# Reading a nanobody interface with a Pedobacter HTH protein

The starting design is a 114-residue nanobody (VHH) that sits against a Pedobacter HTH cro/C1-type domain-containing protein, using its three CDR loops and part of its framework. Every structure and every change in binding described here is computed from a model of the interface, not measured.

Target sequence: MSKNKILTELSPEEIANAYVLPTSLTNDEQKSANQELASARSKRRNEMSDGKRLYNSLMLLKARLEDYVNSSIYKADFTFGYFLQEYLQLQNKKQKEFAKEINVNASVLNQYIHEHRVPNENIFIRFEIHSGEHIKAVDLLRLVDKEKEYQISHDLDLRKREAQNVSKKLEFAF

Starting nanobody: DVQLQESGGGLVQAGGSLRLSCAASGSISSFNVMGWWRQAPGKEREFVARIGPGRSPKLADSVKGRFTISIDSAENTLALQMNRLKPEDTAVYYCFARRLGSYWGQGTQVTVSS

The predicted pose of the binder on its target:
């Protein structure tokens, strides 16, 4: 028997008492509704706050990348893997999830993050697109090139080996 | 043309310790990063730890507090100190290094018995 059938069989006084009963149930219902409203307001505030935190975190990461690649300073810890890991962490995103989103093999992405492998331009472009064009592919290229420049300038073993292939040094008479 | 040679693997009881070493051709300070990956039977190769000149060590969460990675510049070796070993640490451990190119060692077996 549905509750609607019971209500249609009620006398006007019983309906009025049910309406007054909502005052007592309204006290419990008001407390529950107030808790639901507080929860909904807290959820909306958290969602707006989460979106603002994400944007701010992304802008901080973007600025850190730009400041670094535009500087003349080399920081060994500022690798592609570092910036990729930071990019995932600010989103609370797992590596496998991101790998699917940019169509990259998960084990290859793991090698980028842990610095066994360095990507090329197709991954830089996918990263830029994924970031909503906030993280620029050219800055990721400059990041990787900054490491190469440092290695060329500071790898004494490489310099020693290649010196064996140079039989004559240019000389100047001033 | 870098050659990497691991050593120090073996059989150890759970709770025990092992020290892995990796010798590199050429100066270890020339690499941007060196480290260790491992592969258990039937699983994908997974990151363990990495380090490099002027860099703080990074370790996988599963080994933090138990493993320590270090470079010995005088011996020109990379080391992985593994303490409080668990059966799930059983794997082939691979040394890796990167500068302009990327290189793997051939691996050393670590077996942890319960």
């Amino acid at each position: 028997m549905s509750k609607n059938k019971i209500l249609t069989e009620l006398s006007p006084e019983e309906i009025a008492n049910a309406y007054v009963l909502p005052t007592s149930l309204t006290n419990d219902e008001q407390k529950s509704a107030n808790q639901e409203l507080a929860s909904a307001r807290s959820k909306r505030r958290n969602e707006m706050s989460d979106g603002k935190r994400l944007y701010n975190s992304l802008m901080l990461l973007k600025a850190r990348l730009e400041d670094y690649v535009n500087s003349s300073i080399y920081k060994a810890d500022f690798t592609f893997g570092y910036f990729l890991q930071e990019y995932l962490q600010l989103q609370n995103k797992k590596q496998k999830e991101f790998a699917k989103e940019i169509n990259v093999n998960a084990s290859v992405l793991n090698q980028y993050i842990h610095e066994h492998r360095v990507p090329n331009e197709n991954i830089f472009i996918r990263f830029e697109i994924h970031s909503g064009e906030h993280i620029k592919a050219v800055d990721l290229l400059r990041l990787v090139d900054k490491e190469k420049e440092y290695q060329i300038s500071h790898d004494l073993d490489l310099r020693k080996r290649e010196a064996q292939n140079v039989s004559k040094k240019l000389e100047f008479a001033f | 043309d870098v050659q990497l040679q691991e050593s120090g693997g073996g059989l150890v009881q759970a709770g025990g310790s092992l020290r892995l070493s990796c010798a590199a051709s050429g100066s270890i300070s020339s690499f941007n990063v060196m480290g260790w990956w491992r592969q258990a039977p039937g699983k994908e190769r997974e990151f363990v730890a990495r380090i490099g000149p002027g860099r703080s060590p990074k370790l996988a969460d599963s080994v933090k507090g138990r493993f320590t990675i270090s470079i010995d510049s005088a011996e020109n070796t990379l080391a992985l100190q593994m303490n409080r070993l668990k059966p799930e640490d059983t794997a082939v451990y691979y040394c890796f290094a990167r500068r302009l190119g990327s290189y793997w060692g051939q691996g050393t077996q670590v077996t942890v018995s319960s």

Numbering runs sequentially along each chain, without an antibody numbering scheme. The binder's Trp37, Phe47, Phe96 and Trp104 gather around a target surface that includes His114 and His116. Binder Arg50, Arg55, Arg98 and Arg99 form salt bridges among target Asp77, Glu115, Glu147 and Asp155, while CDR1 reaches target Tyr74, Glu147 and Asp157.

Each mutant is compared with the baseline, the best design up to that point.

## 1. N32F and S56P

What do N32F in CDR1 and S56P in CDR2 do together?

Prediction: Affinity decreases sharply in the model. Binder Asn32 hydrogen-bonds to target Tyr74 and Glu147, whereas phenylalanine only packs against Ala76, Thr79 and Glu147. Binder position 56 grazes target Asp77 either way. Lost hydrogen bonds may be responsible, but so may proline's constraint on the backbone.

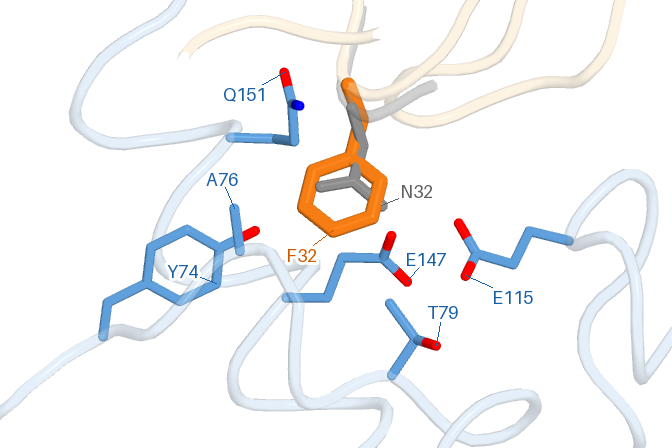
N32F near target Tyr74, Ala76, Thr79 and Glu147, with the old side chain in gray, the new one in orange and target residues in blue. Throughout, dashed lines are the polar contacts of just the one model drawn; some don't hold up in repeat predictions, and the text doesn't count them.

## 2. R50Y

How does R50Y in CDR2 affect the interface?

Prediction: It is expected to weaken binding greatly. Binder Arg50 forms a salt bridge with target Glu115; tyrosine lies against His114 and Glu115 but offers no positive charge. Binder Arg55 also trades its bridge to target Asp77 for one to Glu147. Packing seems a poor substitute for charge pairing here.

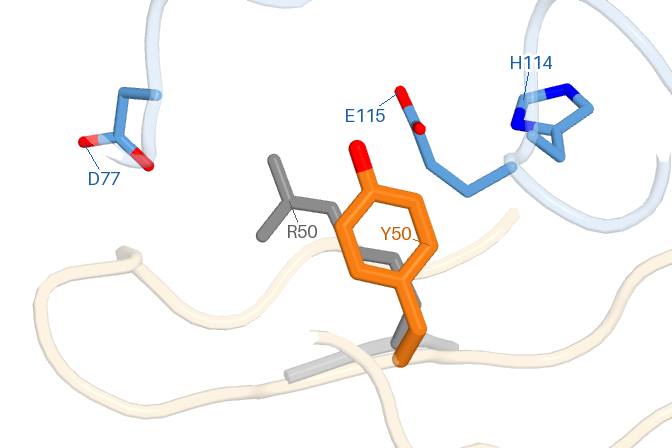
R50Y with target Asp77, His114 and Glu115.

## 3. V33H

What follows from V33H in CDR1?

Prediction: Modelled affinity decreases. Valine and histidine both rest against target Glu115. Amid other shifts, binder Arg98 stops packing on that glutamate and binder Asn32 stops packing on target Glu147, which suggests that the larger ring disturbs its neighbours.

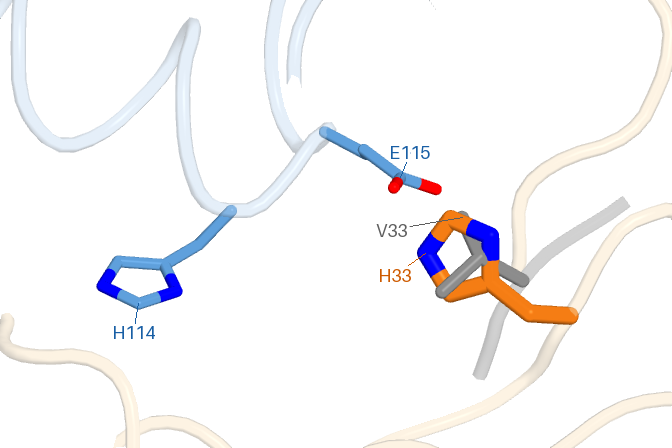
V33H beside target His114 and Glu115.

## 4. N32S and K58Q

How does a mutant with N32S in CDR1 and K58Q in CDR2 fare?

Prediction: Computed affinity decreases steeply, and no reliable bound arrangement emerges. In the baseline, binder Asn32 hydrogen-bonds to target Tyr74 and Glu147, and binder Lys58 brushes target Ile113 and His114. Serine has less reach and glutamine removes a charge, but their effects cannot be separated.

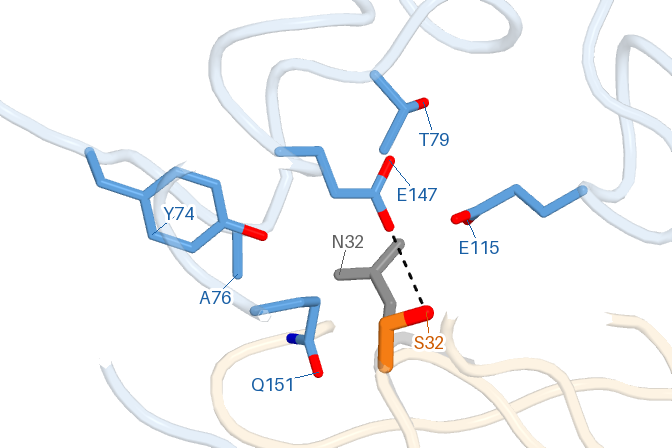
N32S with target Tyr74, Glu147 and nearby residues.

## 5. S27R and R98F

What happens with S27R in CDR1 and R98F in CDR3?

Prediction: The pair is predicted to weaken binding severely, leaving the nanobody's placement uncertain. Binder Ser27 makes a backbone hydrogen bond with target Asp157. Binder Arg98 forms a salt bridge with target Glu147, hydrogen-bonds to the Glu115 backbone and packs against Glu115, His116 and Val118. Phenylalanine cannot supply those polar interactions, a plausible cause, although S27R may contribute.

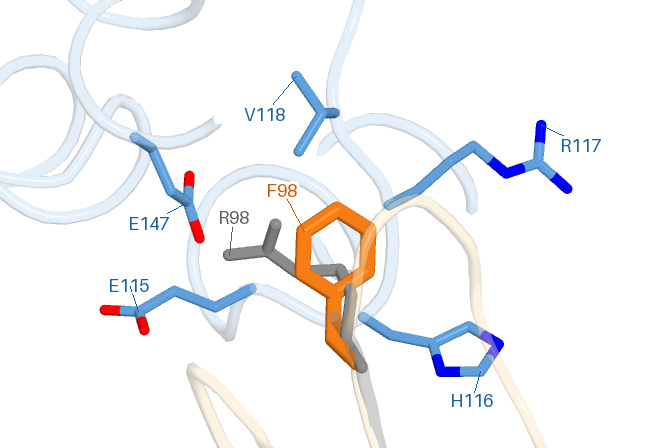
R98F, laid onto the earlier design's pose, with target Glu115, His116, Val118 and Glu147.

## 6. S27N

Does S27N in CDR1 make a difference?

Prediction: Affinity is essentially unchanged in the model. The backbone hydrogen bond between binder position 27 and target Asp157 gives way to a glancing contact, so that bond appears dispensable. The baseline keeps serine.

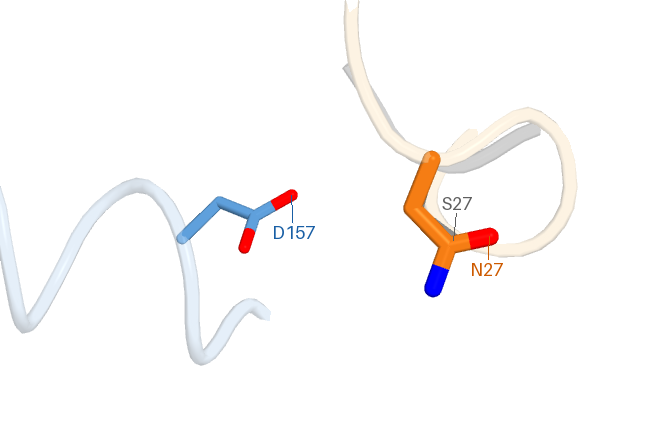
S27N next to target Asp157.

## 7. R99G

What is the effect of R99G in CDR3?

Prediction: Computed affinity increases. Binder Arg99 forms a salt bridge with target Asp155 but also lies close to the positively charged target Arg161. Glycine, which just grazes target Gln151, gives up both the attraction and the repulsion. Meanwhile, binder Ser30 gains a hydrogen bond to target Asp155, and binder Lys58 gains one to target His114. Relief of repulsion or added loop flexibility may outweigh the lost bridge. R99G enters the baseline.

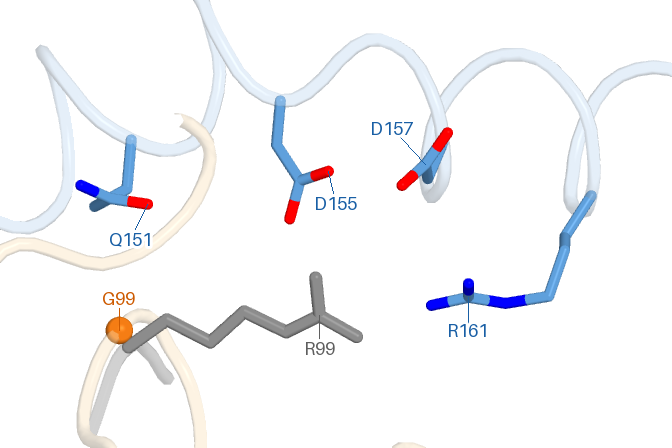
R99G with target Gln151, Asp155 and Arg161.

## 8. K58R

How does K58R in CDR2 compare?

Prediction: This replacement is expected to weaken binding. Binder Lys58 now hydrogen-bonds to target His114, while arginine bonds to the backbone of Ile113 instead. Binder Trp37 also loses its packing against target His114 and His116. The charge is the same, so side-chain shape probably matters.

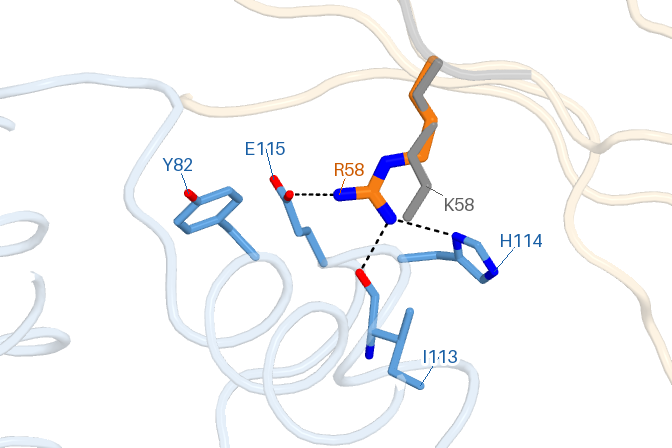
K58R near target Ile113 and His114.

## 9. N32L

What does N32L in CDR1 do?

Prediction: Modelled affinity decreases. In this baseline, binder Asn32 hydrogen-bonds to target Glu147 and Gln151. Leucine packs against them and Tyr150 without such bonds, and binder Arg55 loses its salt bridge to target Asp77. Because the two side chains are similar in size, the result points to a need for polarity.

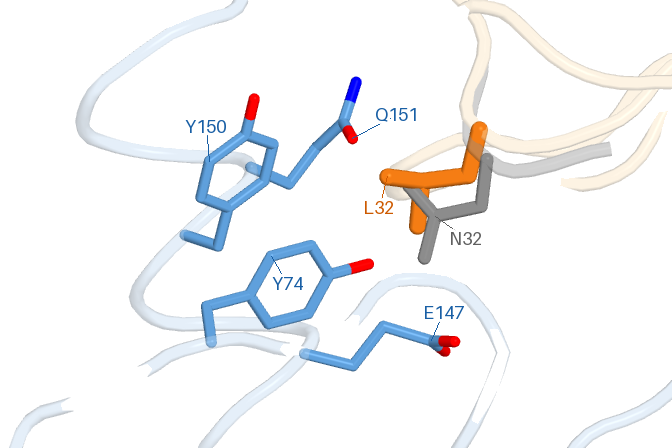
N32L with target Glu147, Tyr150 and Gln151.

## 10. N32M and G99A

What comes of combining N32M in CDR1 with G99A in CDR3?

Prediction: A large decrease in affinity is computed. Binder Met32 spreads across target Tyr74, Glu147, Tyr150 and Gln151 but lacks asparagine's hydrogen bonds. Binder Ala99 only skims target Gln151 and Asp155, and binder Arg55 again leaves target Asp77. The result is consistent with a polar preference at position 32, though alanine could also restrict CDR3.

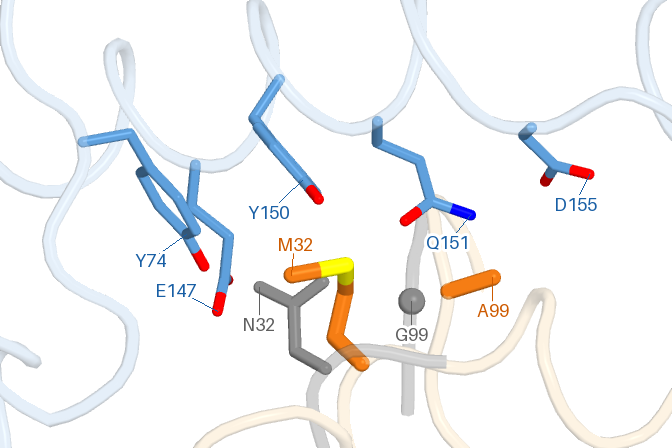
N32M and G99A with target Tyr74, Glu147, Tyr150, Gln151 and Asp155.

## 11. R98T

How does the interface respond to R98T in CDR3?

Prediction: Binding is expected to weaken drastically, and the model finds no dependable placement. Threonine is short and uncharged, so it probably cannot span the target's Glu115 backbone and Glu147 as arginine does. This lone replacement shows how heavily the modelled complex relies on binder Arg98.

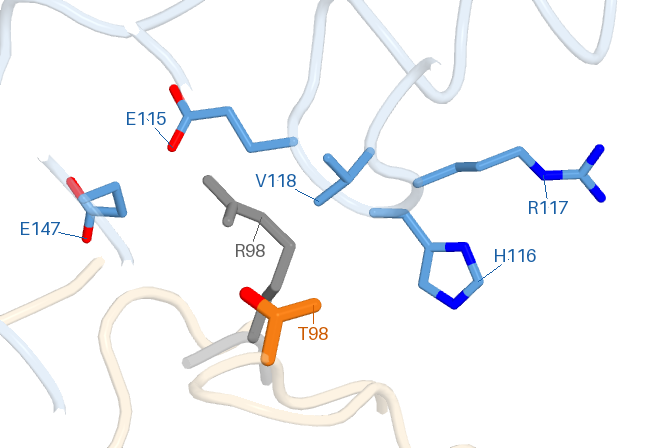
R98T with target Glu115, His116, Val118 and Glu147.

## 12. S27N and F31Y

What do S27N and F31Y, both in CDR1, change?

Prediction: Modelled affinity stays about level. Binder Asn27 retains the backbone hydrogen bond with target Asp157 this time, and binder Tyr31 makes the same faint contact with target Gln151 as phenylalanine. Both side chains seem peripheral, and neither replacement is kept.

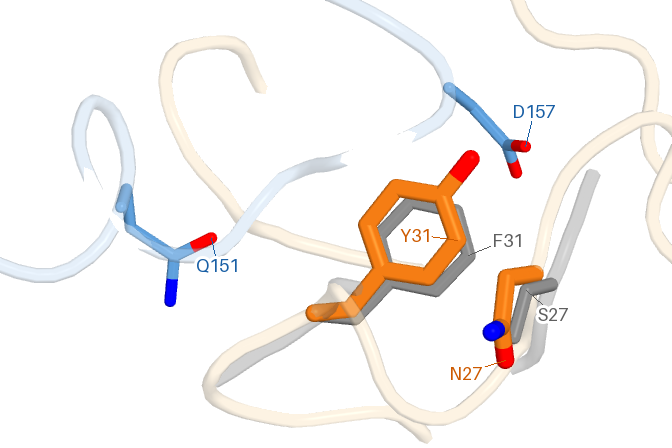
S27N and F31Y near target Gln151 and Asp157.

## 13. G26V and V33T

What results from pairing G26V with V33T in CDR1?

Prediction: Together they are expected to strengthen binding. Binder Val26 packs against target Asp157, which glycine scarcely reaches. Binder Thr33 keeps valine's packing on target Glu115 and adds a hydrogen bond to it. Threonine offers a hydroxyl at nearly valine's size, without histidine's bulk. Either replacement could account for the gain, and both join the baseline.

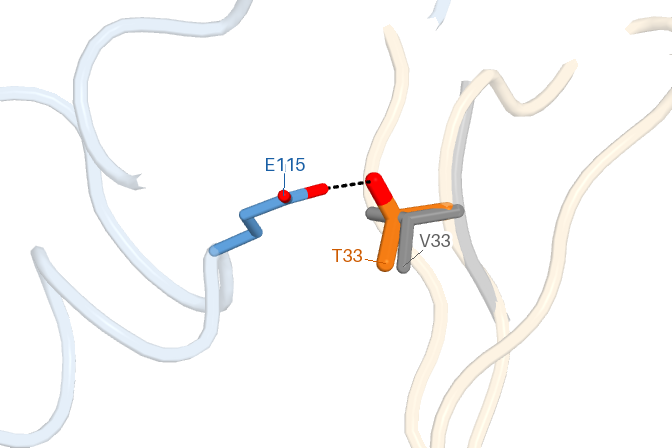
V33T beside target Glu115.

## 14. S30N

What does S30N in CDR1 contribute?

Prediction: Computed affinity hardly moves. Binder Ser30 hydrogen-bonds to target Asp155; asparagine keeps that bond, packs there and also bonds to Asp157. Binder Arg98 loses its packing on target Arg117. The added contacts bring no clear benefit, so serine stays.

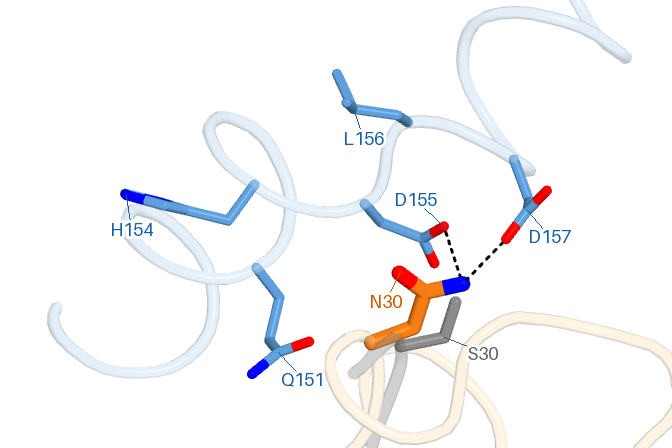
S30N with target Asp155 and Asp157.

## 15. N32Y and R55S

How do N32Y in CDR1 and R55S in CDR2 act together?

Prediction: They are expected to weaken binding markedly, with no trustworthy bound structure. Binder Asn32 hydrogen-bonds to target Glu147 in the baseline. Binder Arg55 forms salt bridges with target Asp77 and Glu115 and hydrogen-bonds to the Ala76 backbone. Serine lacks that reach and charge, and tyrosine may crowd position 32, so either could be the cause.

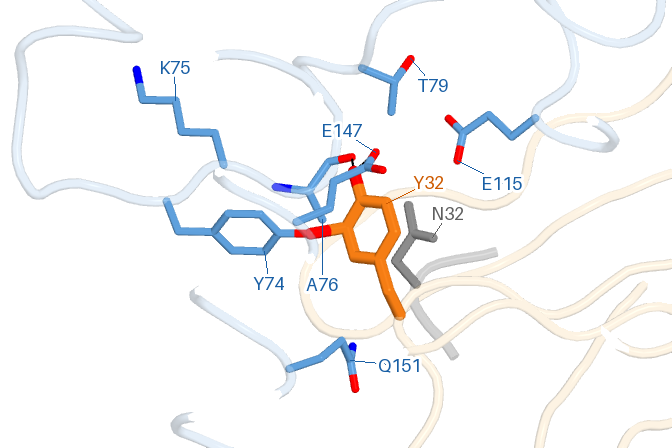
N32Y with target Tyr74, Ala76, Glu147 and nearby residues.

## 16. F96T

What happens with F96T in CDR3?

Prediction: Affinity increases in the model. Threonine still packs against target His116, and binder Trp37 regains contact with that histidine. Binder Arg50 adds packing on target Glu115, while binder Asn32 exchanges its hydrogen bond to target Glu147 for one to the Ala76 backbone. The smaller side chain may let its neighbours settle closer. F96T is carried into the baseline.

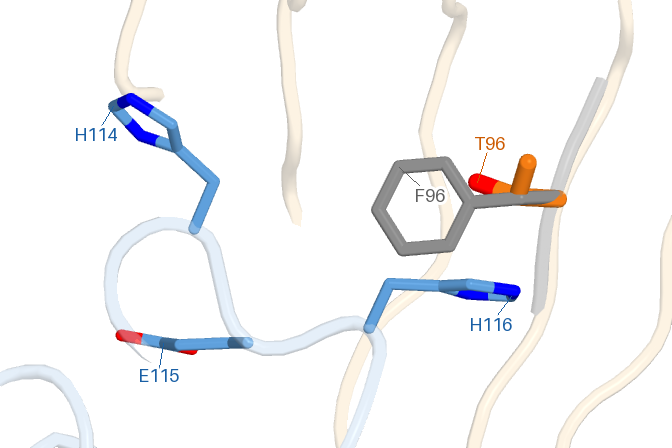
F96T with target His114, Glu115 and His116.

## 17. V26Y

What is the effect of V26Y in CDR1?

Prediction: Modelled affinity remains much the same. Tyrosine keeps valine's packing on target Asp157 and extends to pack against and hydrogen-bond with Arg161. The contacts do not explain why this brings no gain. Valine is retained.

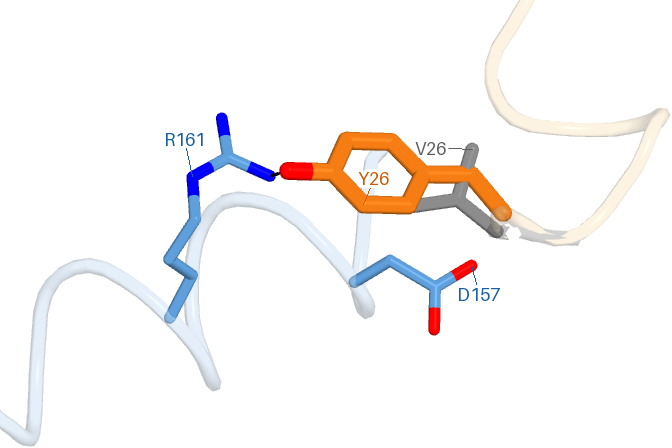
V26Y with target Asp157 and Arg161.

## The resulting design

The best design is mutant 16, which carries G26V, V33T, F96T and R99G. Its predicted affinity is far higher than that of the starting design, and its interface is modelled with confidence.

Final nanobody: DVQLQESGGGLVQAGGSLRLSCAASVSISSFNTMGWWRQAPGKEREFVARIGPGRSPKLADSVKGRFTISIDSAENTLALQMNRLKPEDTAVYYCTARGLGSYWGQGTQVTVSS

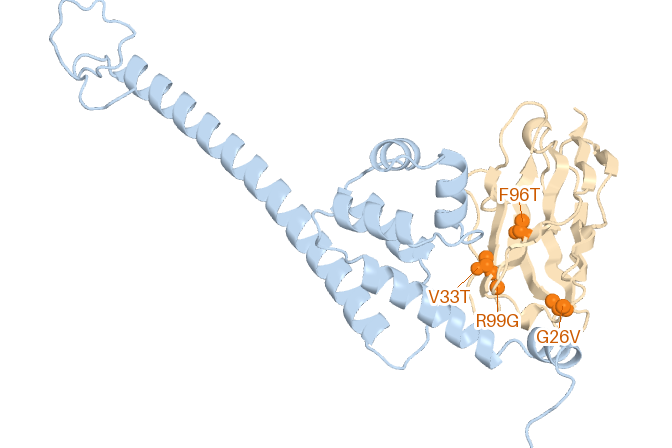
The whole final complex, with the target in pale blue, the binder in pale orange and the side chains that differ from the start as orange spheres.

## What this target wants

The predictions favor long, positive side chains facing the target's acidic centre. Binder Arg98 pairs with target Glu147 and binder Arg50 with Glu115, and replacing either alone is very costly in the model. Binder Arg55, bridging target Asp77 and Glu115, also looks worth keeping, although it is never replaced alone.

Around these charges, the predictions favor compact residues: asparagine at binder position 32, threonine at 96, glycine at 99, and threonine at 33 together with valine at 26. Lysine is preferred to arginine at 58. Binder Trp37, Phe47 and Trp104 cover the target's His114 and His116 patch, though their importance is untested.

The predictions argue against hydrophobic replacements at binder position 32, histidine at 33 and arginine at 99, close to target Arg161. Binder positions 26, 27, 30 and 31 tolerate some variation, but extra contacts from Tyr26 or Asn30 bring no computed gain.